The target is a tail assembly chaperone, possibly just one domain of it.

Target sequence: MTDQPVTEAQPGPKYPHVYVQLTGQDGNAFMVMGLVQRALREAGASKEELDAYLAESMSGDYENLLRVAASWVEVG

Starting nanobody, numbered sequentially like the target: QVQLQESGGGLVQAGGSLRLSCTYSGQLDDDYLHGWFRQAPGKERETVATIAGRTGMTQYADAVKGRFTISRDNAKDTVYLEMNSLKPEDTAVYYCASLDLAVSRPLPINWGQGTQVTVSS

Predicted complex (target, then binder):
Amino acid sequence: MTDQPVTEAQPGPKYPHVYVQLTGQDGNAFMVMGLVQRALREAGASKEELDAYLAESMSGDYENLLRVAASWVEVG
Amino acid sequence: QVQLQESGGGLVQAGGSLRLSCTYSGQLDDDYLHGWFRQAPGKERETVATIAGRTGMTQYADAVKGRFTISRDNAKDTVYLEMNSLKPEDTAVYYCASLDLAVSRPLPINWGQGTQVTVSS
């Protein structure tokens, strides 16, 4: 996958070809972070990216966790 | 393989304190999420606090910020929840949990059996 750097706030997710089904309404925070983390890792995200995802997800409340998930991958 | 053993629950007066402990067995590395959840009667289970194994970053539910502290003792593979200024609303079964981020799906969250915390007014 040859990505061009995105240096500004993107309208879409950083990994737009990665899809994560978040089936439970409030699926607990572990499931959301776990599913997105694994999808990013399987898509080849670096350890630095994986750590950044977790840091962003844990920087706020549950609504932030969902917003961060959608900023990294396509969510359903 | 990973087994969780909780301790520290009980009955306490409002304004009091408790410390919950969760000891992990097996092989834990830094690619785990650890945390505490709670479920009050008639309510959905909710996240109380989480800690990332590698970074030590923590996250708290708004209802417990400033009163509860999650921490990890890496040498003992133990995660703690220090609960201060307890309120009757904190009454719930508290569960410790871990999730291994390094393995492929479908690895479920590892849950403890739960420990009752009851805060009387």

Every structure and binding outcome here is a prediction from computer models of the complex, not a measurement.

## Round 1

Problem: How does the starting nanobody respond to Q59Y in CDR2 with A102L and L107I in CDR3?

Solution: It performs about the same in silico, so the start remains the running best. Y59 trades hydrogen bonds to the target's S57 and G60 backbone for packing on A29 and L65. Binder I107 settles against target L35 and R38, while position 102 loses its backbone hydrogen bond to target R41. Gains and losses may cancel.

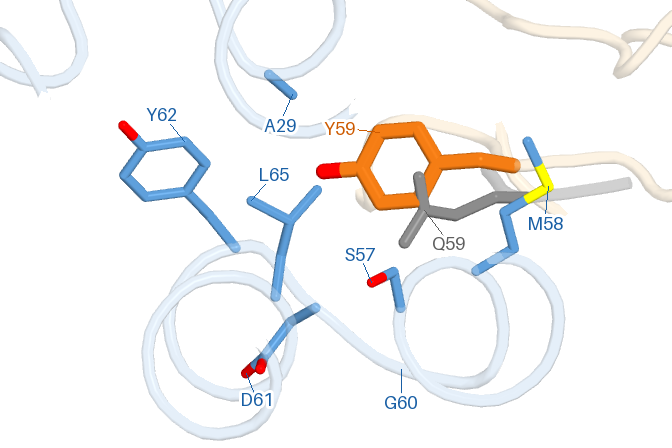
Q59Y near target A29, M58 and L65, with the old side chain gray, the new one orange and target residues blue. Throughout, dashed lines are the polar contacts of just the one model drawn; some don't hold up in repeat predictions, and the text doesn't count them.

## Round 2

Problem: What follows from R54D and M57V in CDR2, plus L107W in CDR3?

Solution: The variant underperforms in silico and cannot be placed reliably on the target. Binder R54 had formed a salt bridge with target D51, which aspartate would be expected to repel. Shortening binder M57 could also cost its contact with target A55.

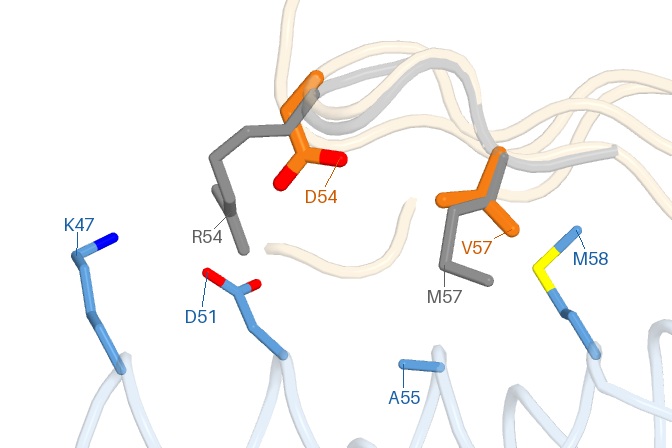
R54D and M57V, overlaid on the earlier pose, near target K47, D51, A55 and M58.

## Round 3

Problem: What do D31E, M57L and P108K, one in each CDR, do together?

Solution: They outperform the start in silico and become the running best. Binder L57 keeps the contact with target A55 and adds M58, so branched leucine seems to suit this nonpolar helix face. Binder I109 also gains target N28. Neither E31 nor K108 touches the target steadily, though indirect contributions remain possible.

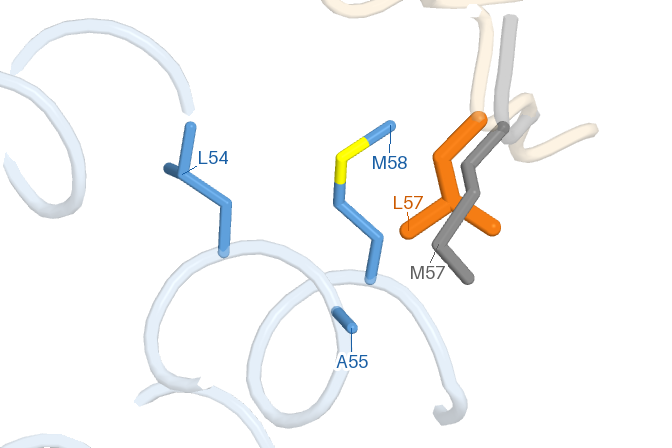
M57L beside target L54, A55 and M58.

## Round 4

Problem: How does the running best fare with T58Y in CDR2 and S98T and S104H in CDR3?

Solution: It underperforms in silico. Binder positions 58 and 98 still only graze the target, and H104 loses serine's faint contact with target R38. Elsewhere, binder E31 and V103 gain packing on target R41 and E42, so the contacts leave the decline unexplained.

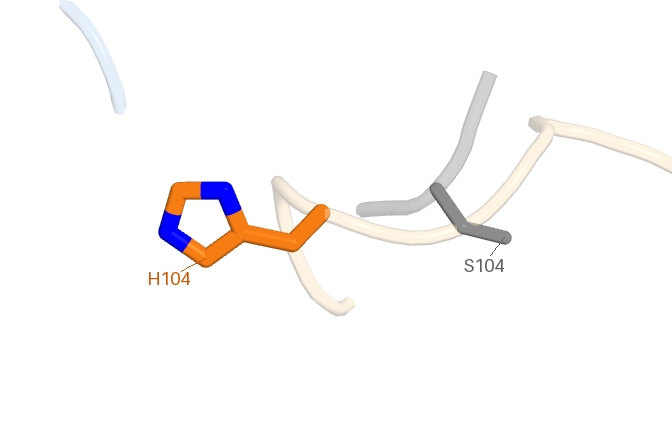
S104H, with no target residue near enough to draw.

## Round 5

Problem: What happens with T58I in CDR2 and R105F in CDR3?

Solution: The design holds level in silico, and the running best stands. F105 removes a positive charge near the target's positive R38, but both new side chains only brush the target. That repulsion may cost little on the interface's rim.

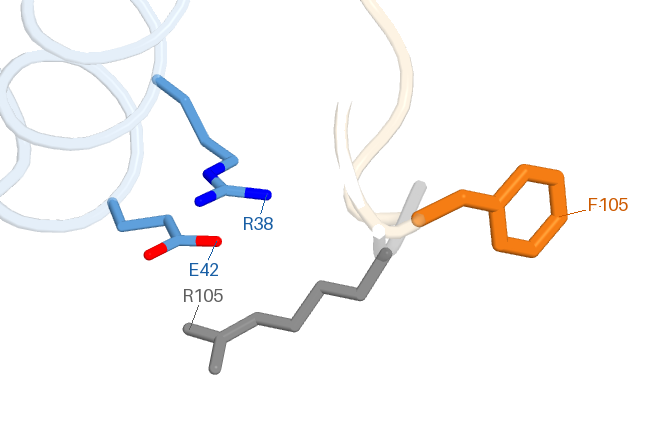
R105F near target R38 and E42.

## Round 6

Problem: How do H34M in CDR1 and T50F in CDR2 affect the design?

Solution: This pair underperforms in silico. Binder T50 already rests on target F30 and M58, and phenylalanine extends that to A29 and M33. Binder position 34 stays marginal. The ring may crowd the site, or methionine may disturb CDR1; more contact does not guarantee a better fit.

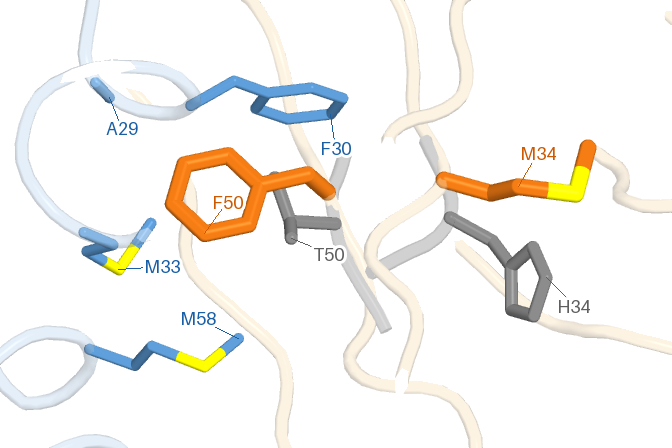
T50F and H34M by target A29, F30, M33 and M58.

## Round 7

Problem: What comes of H34Y in CDR1 with A52L in CDR2?

Solution: The result is a near tie in silico, so neither is kept. Binder L52 packs against target L54 and M58, which alanine hardly reached, while Y34 only skims target F30. Binder E31 gains a salt bridge to target K47, but binder T55 and I109 lose packing, perhaps offsetting the gains.

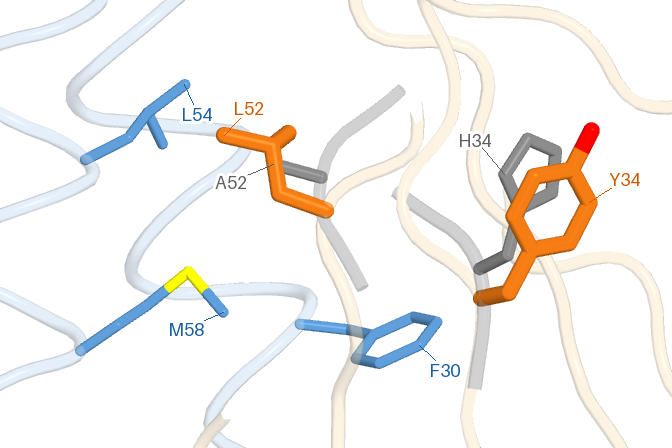
A52L and H34Y near target F30, L54 and M58.

## Round 8

Problem: Where do T58S in CDR2 and R105P in CDR3 leave the design?

Solution: It underperforms the running best in silico. Binder S58 remains peripheral, and P105 replaces charge repulsion with packing on target R38. However, binder T50 loses target M58 and binder I109 loses target N28. Proline's rigid backbone may shift how the nanobody sits.

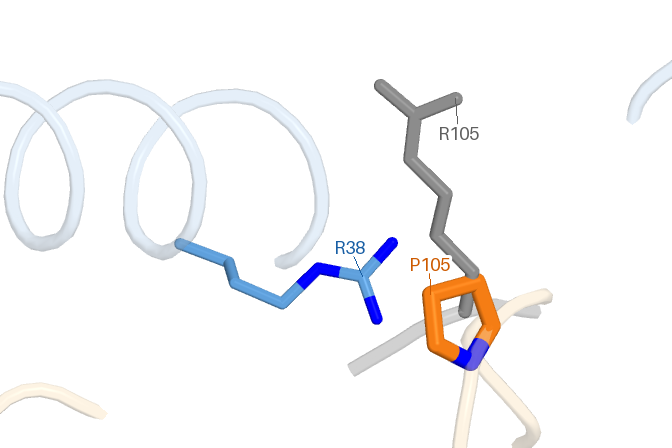
R105P at target R38, with the old binder overlaid on the new pose.

## Round 9

Problem: What if R54V in CDR2 accompanies R105P and L107F in CDR3?

Solution: The variant underperforms by a wide margin in silico, with no dependable pose. Valine cannot preserve binder R54's salt bridge to target D51. Binder L107 had nestled against target M31, G34, L35 and R38, where an aromatic ring may not fit. As in round 2, positions 54 and 107 change together, so their effects are inseparable.

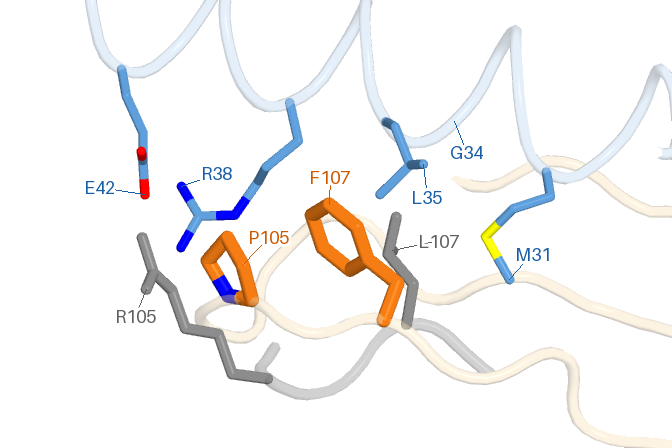
L107F and R105P near target M31, G34, L35, R38 and E42.

## Round 10

Problem: How does the design take L33G in CDR1 with L101I and R105K in CDR3?

Solution: In silico, it underperforms. Glycine strips away binder L33's packing on target F30 and M33, probably leaving a hydrophobic gap. Binder I101 adds contact with target G34 and R38 but loses the backbone hydrogen bond to R41. The nanobody's K105 scarcely meets the target.

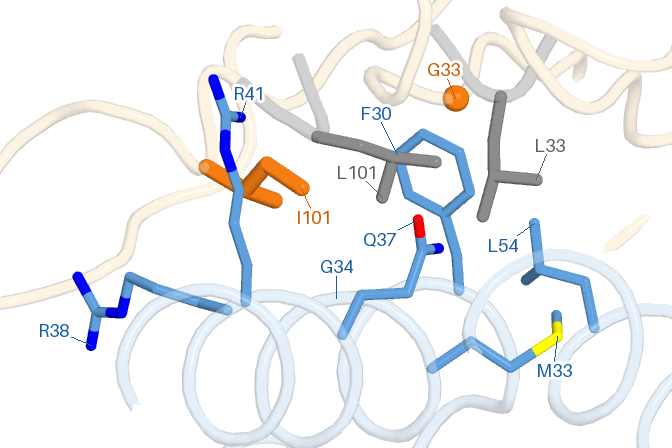
L101I and L33G near target F30, M33, G34, Q37, R38 and R41.

## Round 11

Problem: What is the effect of T50V in CDR2 with V103L and I109S in CDR3?

Solution: The combination underperforms heavily in silico. Binder V50 keeps threonine's contacts, and L103 gains target R38 and E42. Small, polar S109, however, gives up isoleucine's packing on target N28, F30 and M31. Uncovering that largely nonpolar patch is the likeliest cause, though binder F37, R54 and L57 also lose contacts.

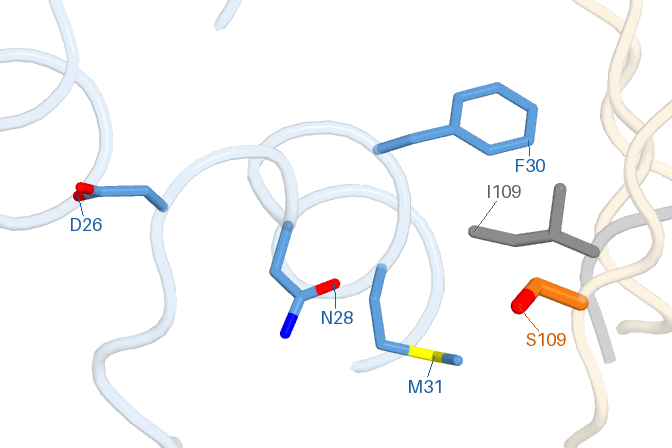
I109S beside target D26, N28, F30 and M31.

## Round 12

Problem: What does A52L in CDR2 yield alongside A102S and S104T in CDR3?

Solution: This set outperforms the running best in silico and replaces it. Binder L52 again packs on target L54 and M58, while S102 stays marginal. Binder T104 and L101 gain backbone hydrogen bonds to target R38 and Q37, respectively, and binder E31 pairs with target K47. Since A52L was also in round 7's tie, the gain may depend on its companions.

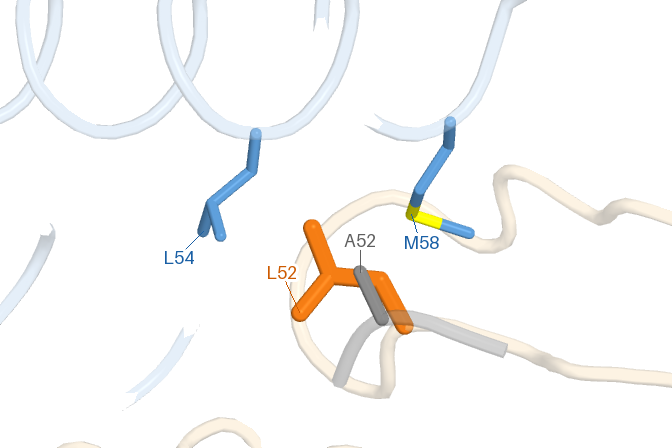
A52L against target L54 and M58.

## Round 13

Problem: How do G35L in CDR1 and L101I in CDR3 play out?

Solution: They underperform sharply in silico, and no trustworthy pose emerges. Binder G35 lies just within reach of target F30, so a side chain here may fill the space that ring needs. Binder L101 had made backbone hydrogen bonds to target Q37 and R41, which isoleucine's branching near the backbone could disturb.

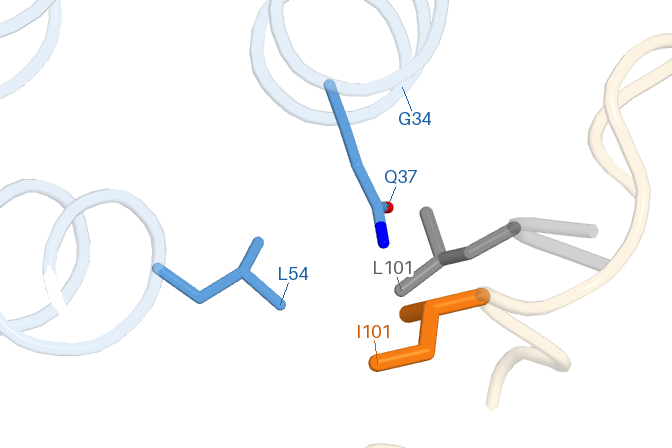
L101I near target G34, Q37 and L54.

## Round 14

Problem: What happens when CDR3 takes L99K and R105N?

Solution: The design underperforms badly in silico. Binder K99 still touches target F30, but brings a charge to a hydrophobic site, where shedding water is probably costly. N105 drifts off the target, and binder D62 now sits near the like charge of target D61.

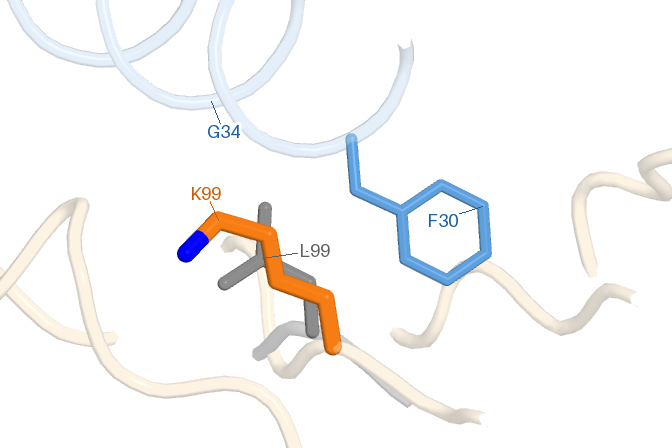
L99K beside target F30 and G34.

## Round 15

Problem: How does the nanobody fare with E31R in CDR1 and P106D in CDR3?

Solution: It outperforms the running best in silico, and both substitutions carry forward. Binder position 31 loses its salt bridge to target K47, and neither new residue contacts the target steadily. Binder T55 regains packing on target D51, as does binder L101 on target Q37. The benefit may be indirect; the substituted residues' contacts do not explain it.

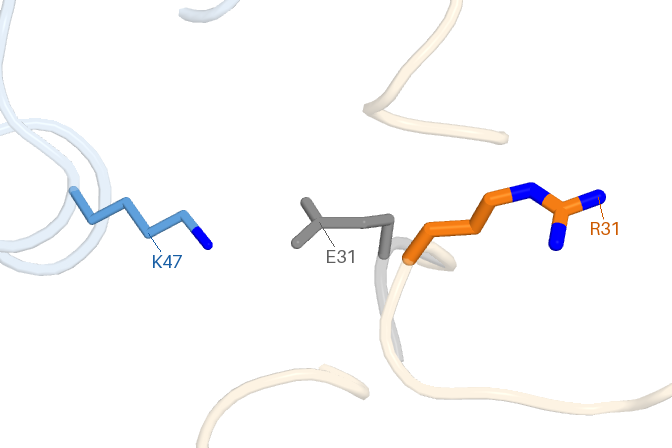
E31R near target K47.

## Round 16

Problem: What results from the neighbouring CDR1 substitutions H34I and G35V?

Solution: The pair underperforms severely in silico, leaving the pose uncertain. Both original residues only grazed target F30. Echoing round 13, this suggests that binder G35 is useful for the room it leaves, although neither round changes it alone.

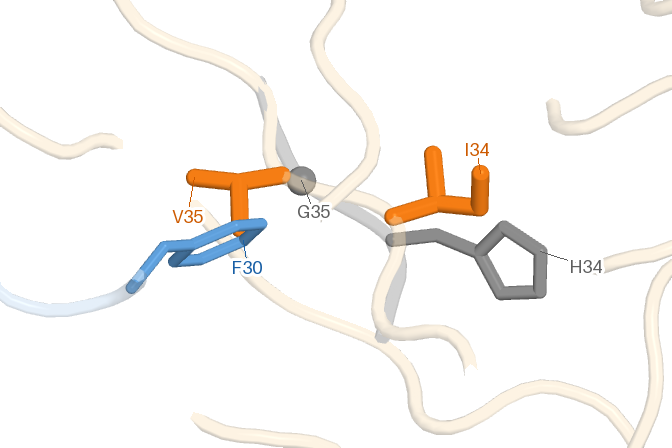
G35V and H34I, overlaid on the earlier pose, near target F30.

## Round 17

Problem: What do Q59R in CDR2 and L99F and V103I in CDR3 bring?

Solution: The variant greatly underperforms in silico. Binder R59 keeps the hydrogen bonds to the target's M58 and G60 backbone, and I103 keeps its backbone bond to target R41. Binder F99 spreads from target F30 onto M31 and G34, while binder T55 loses target D51. Crowding around target F30 is plausible, but the contacts offer no clear explanation.

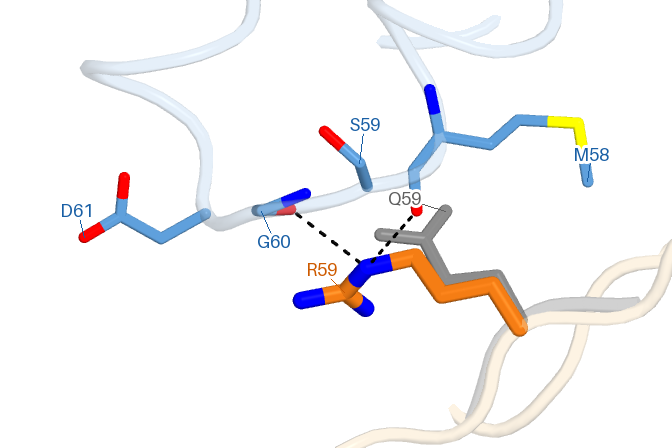
Q59R beside target M58, S59, G60 and D61.

## What this target wants

The overall best comes from round 15 and far outperforms the start in silico, with a confidently modelled interface. It carries D31R, A52L, M57L, A102S, S104T, P106D and P108K.

Final sequence: QVQLQESGGGLVQAGGSLRLSCTYSGQLDDRYLHGWFRQAPGKERETVATILGRTGLTQYADAVKGRFTISRDNAKDTVYLEMNSLKPEDTAVYYCASLDLSVTRDLKINWGQGTQVTVSS

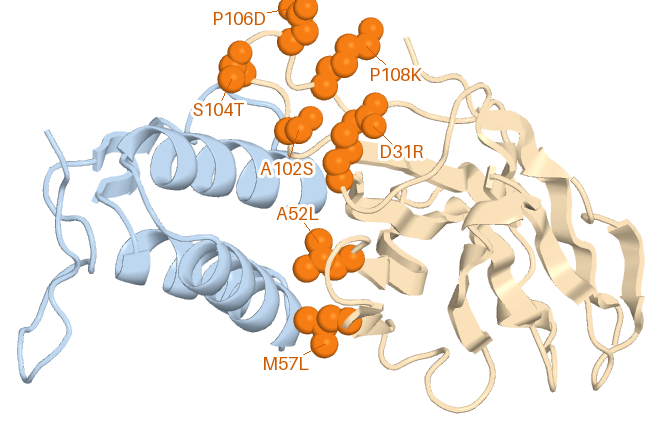
The final complex, with the target pale blue, the binder pale orange and side chains that differ from the start as orange spheres.

The predictions favor a snug, mostly hydrophobic cradle for target F30, built from binder L33, framework F37, T50, L99 and I109, with glycine kept at 35. They also favor leucines at binder positions 52 and 57 against target L54, A55 and M58, and at 107 along the helix from target M31 to R38.

Around that core, the favored polar contacts are binder R54's salt bridge to target D51 and binder Q59's hydrogen bonds to the target's M58 and G60 backbone. In CDR3, L101, V103 and T104 supply backbone hydrogen bonds to target Q37, R38 and R41.

Although no substitution is tested alone, the predictions argue against shrinking binder L33 or I109, adding a side chain at 35, putting a charge at 99, replacing R54 or L101, and placing aromatic rings at 50, 99 or 107.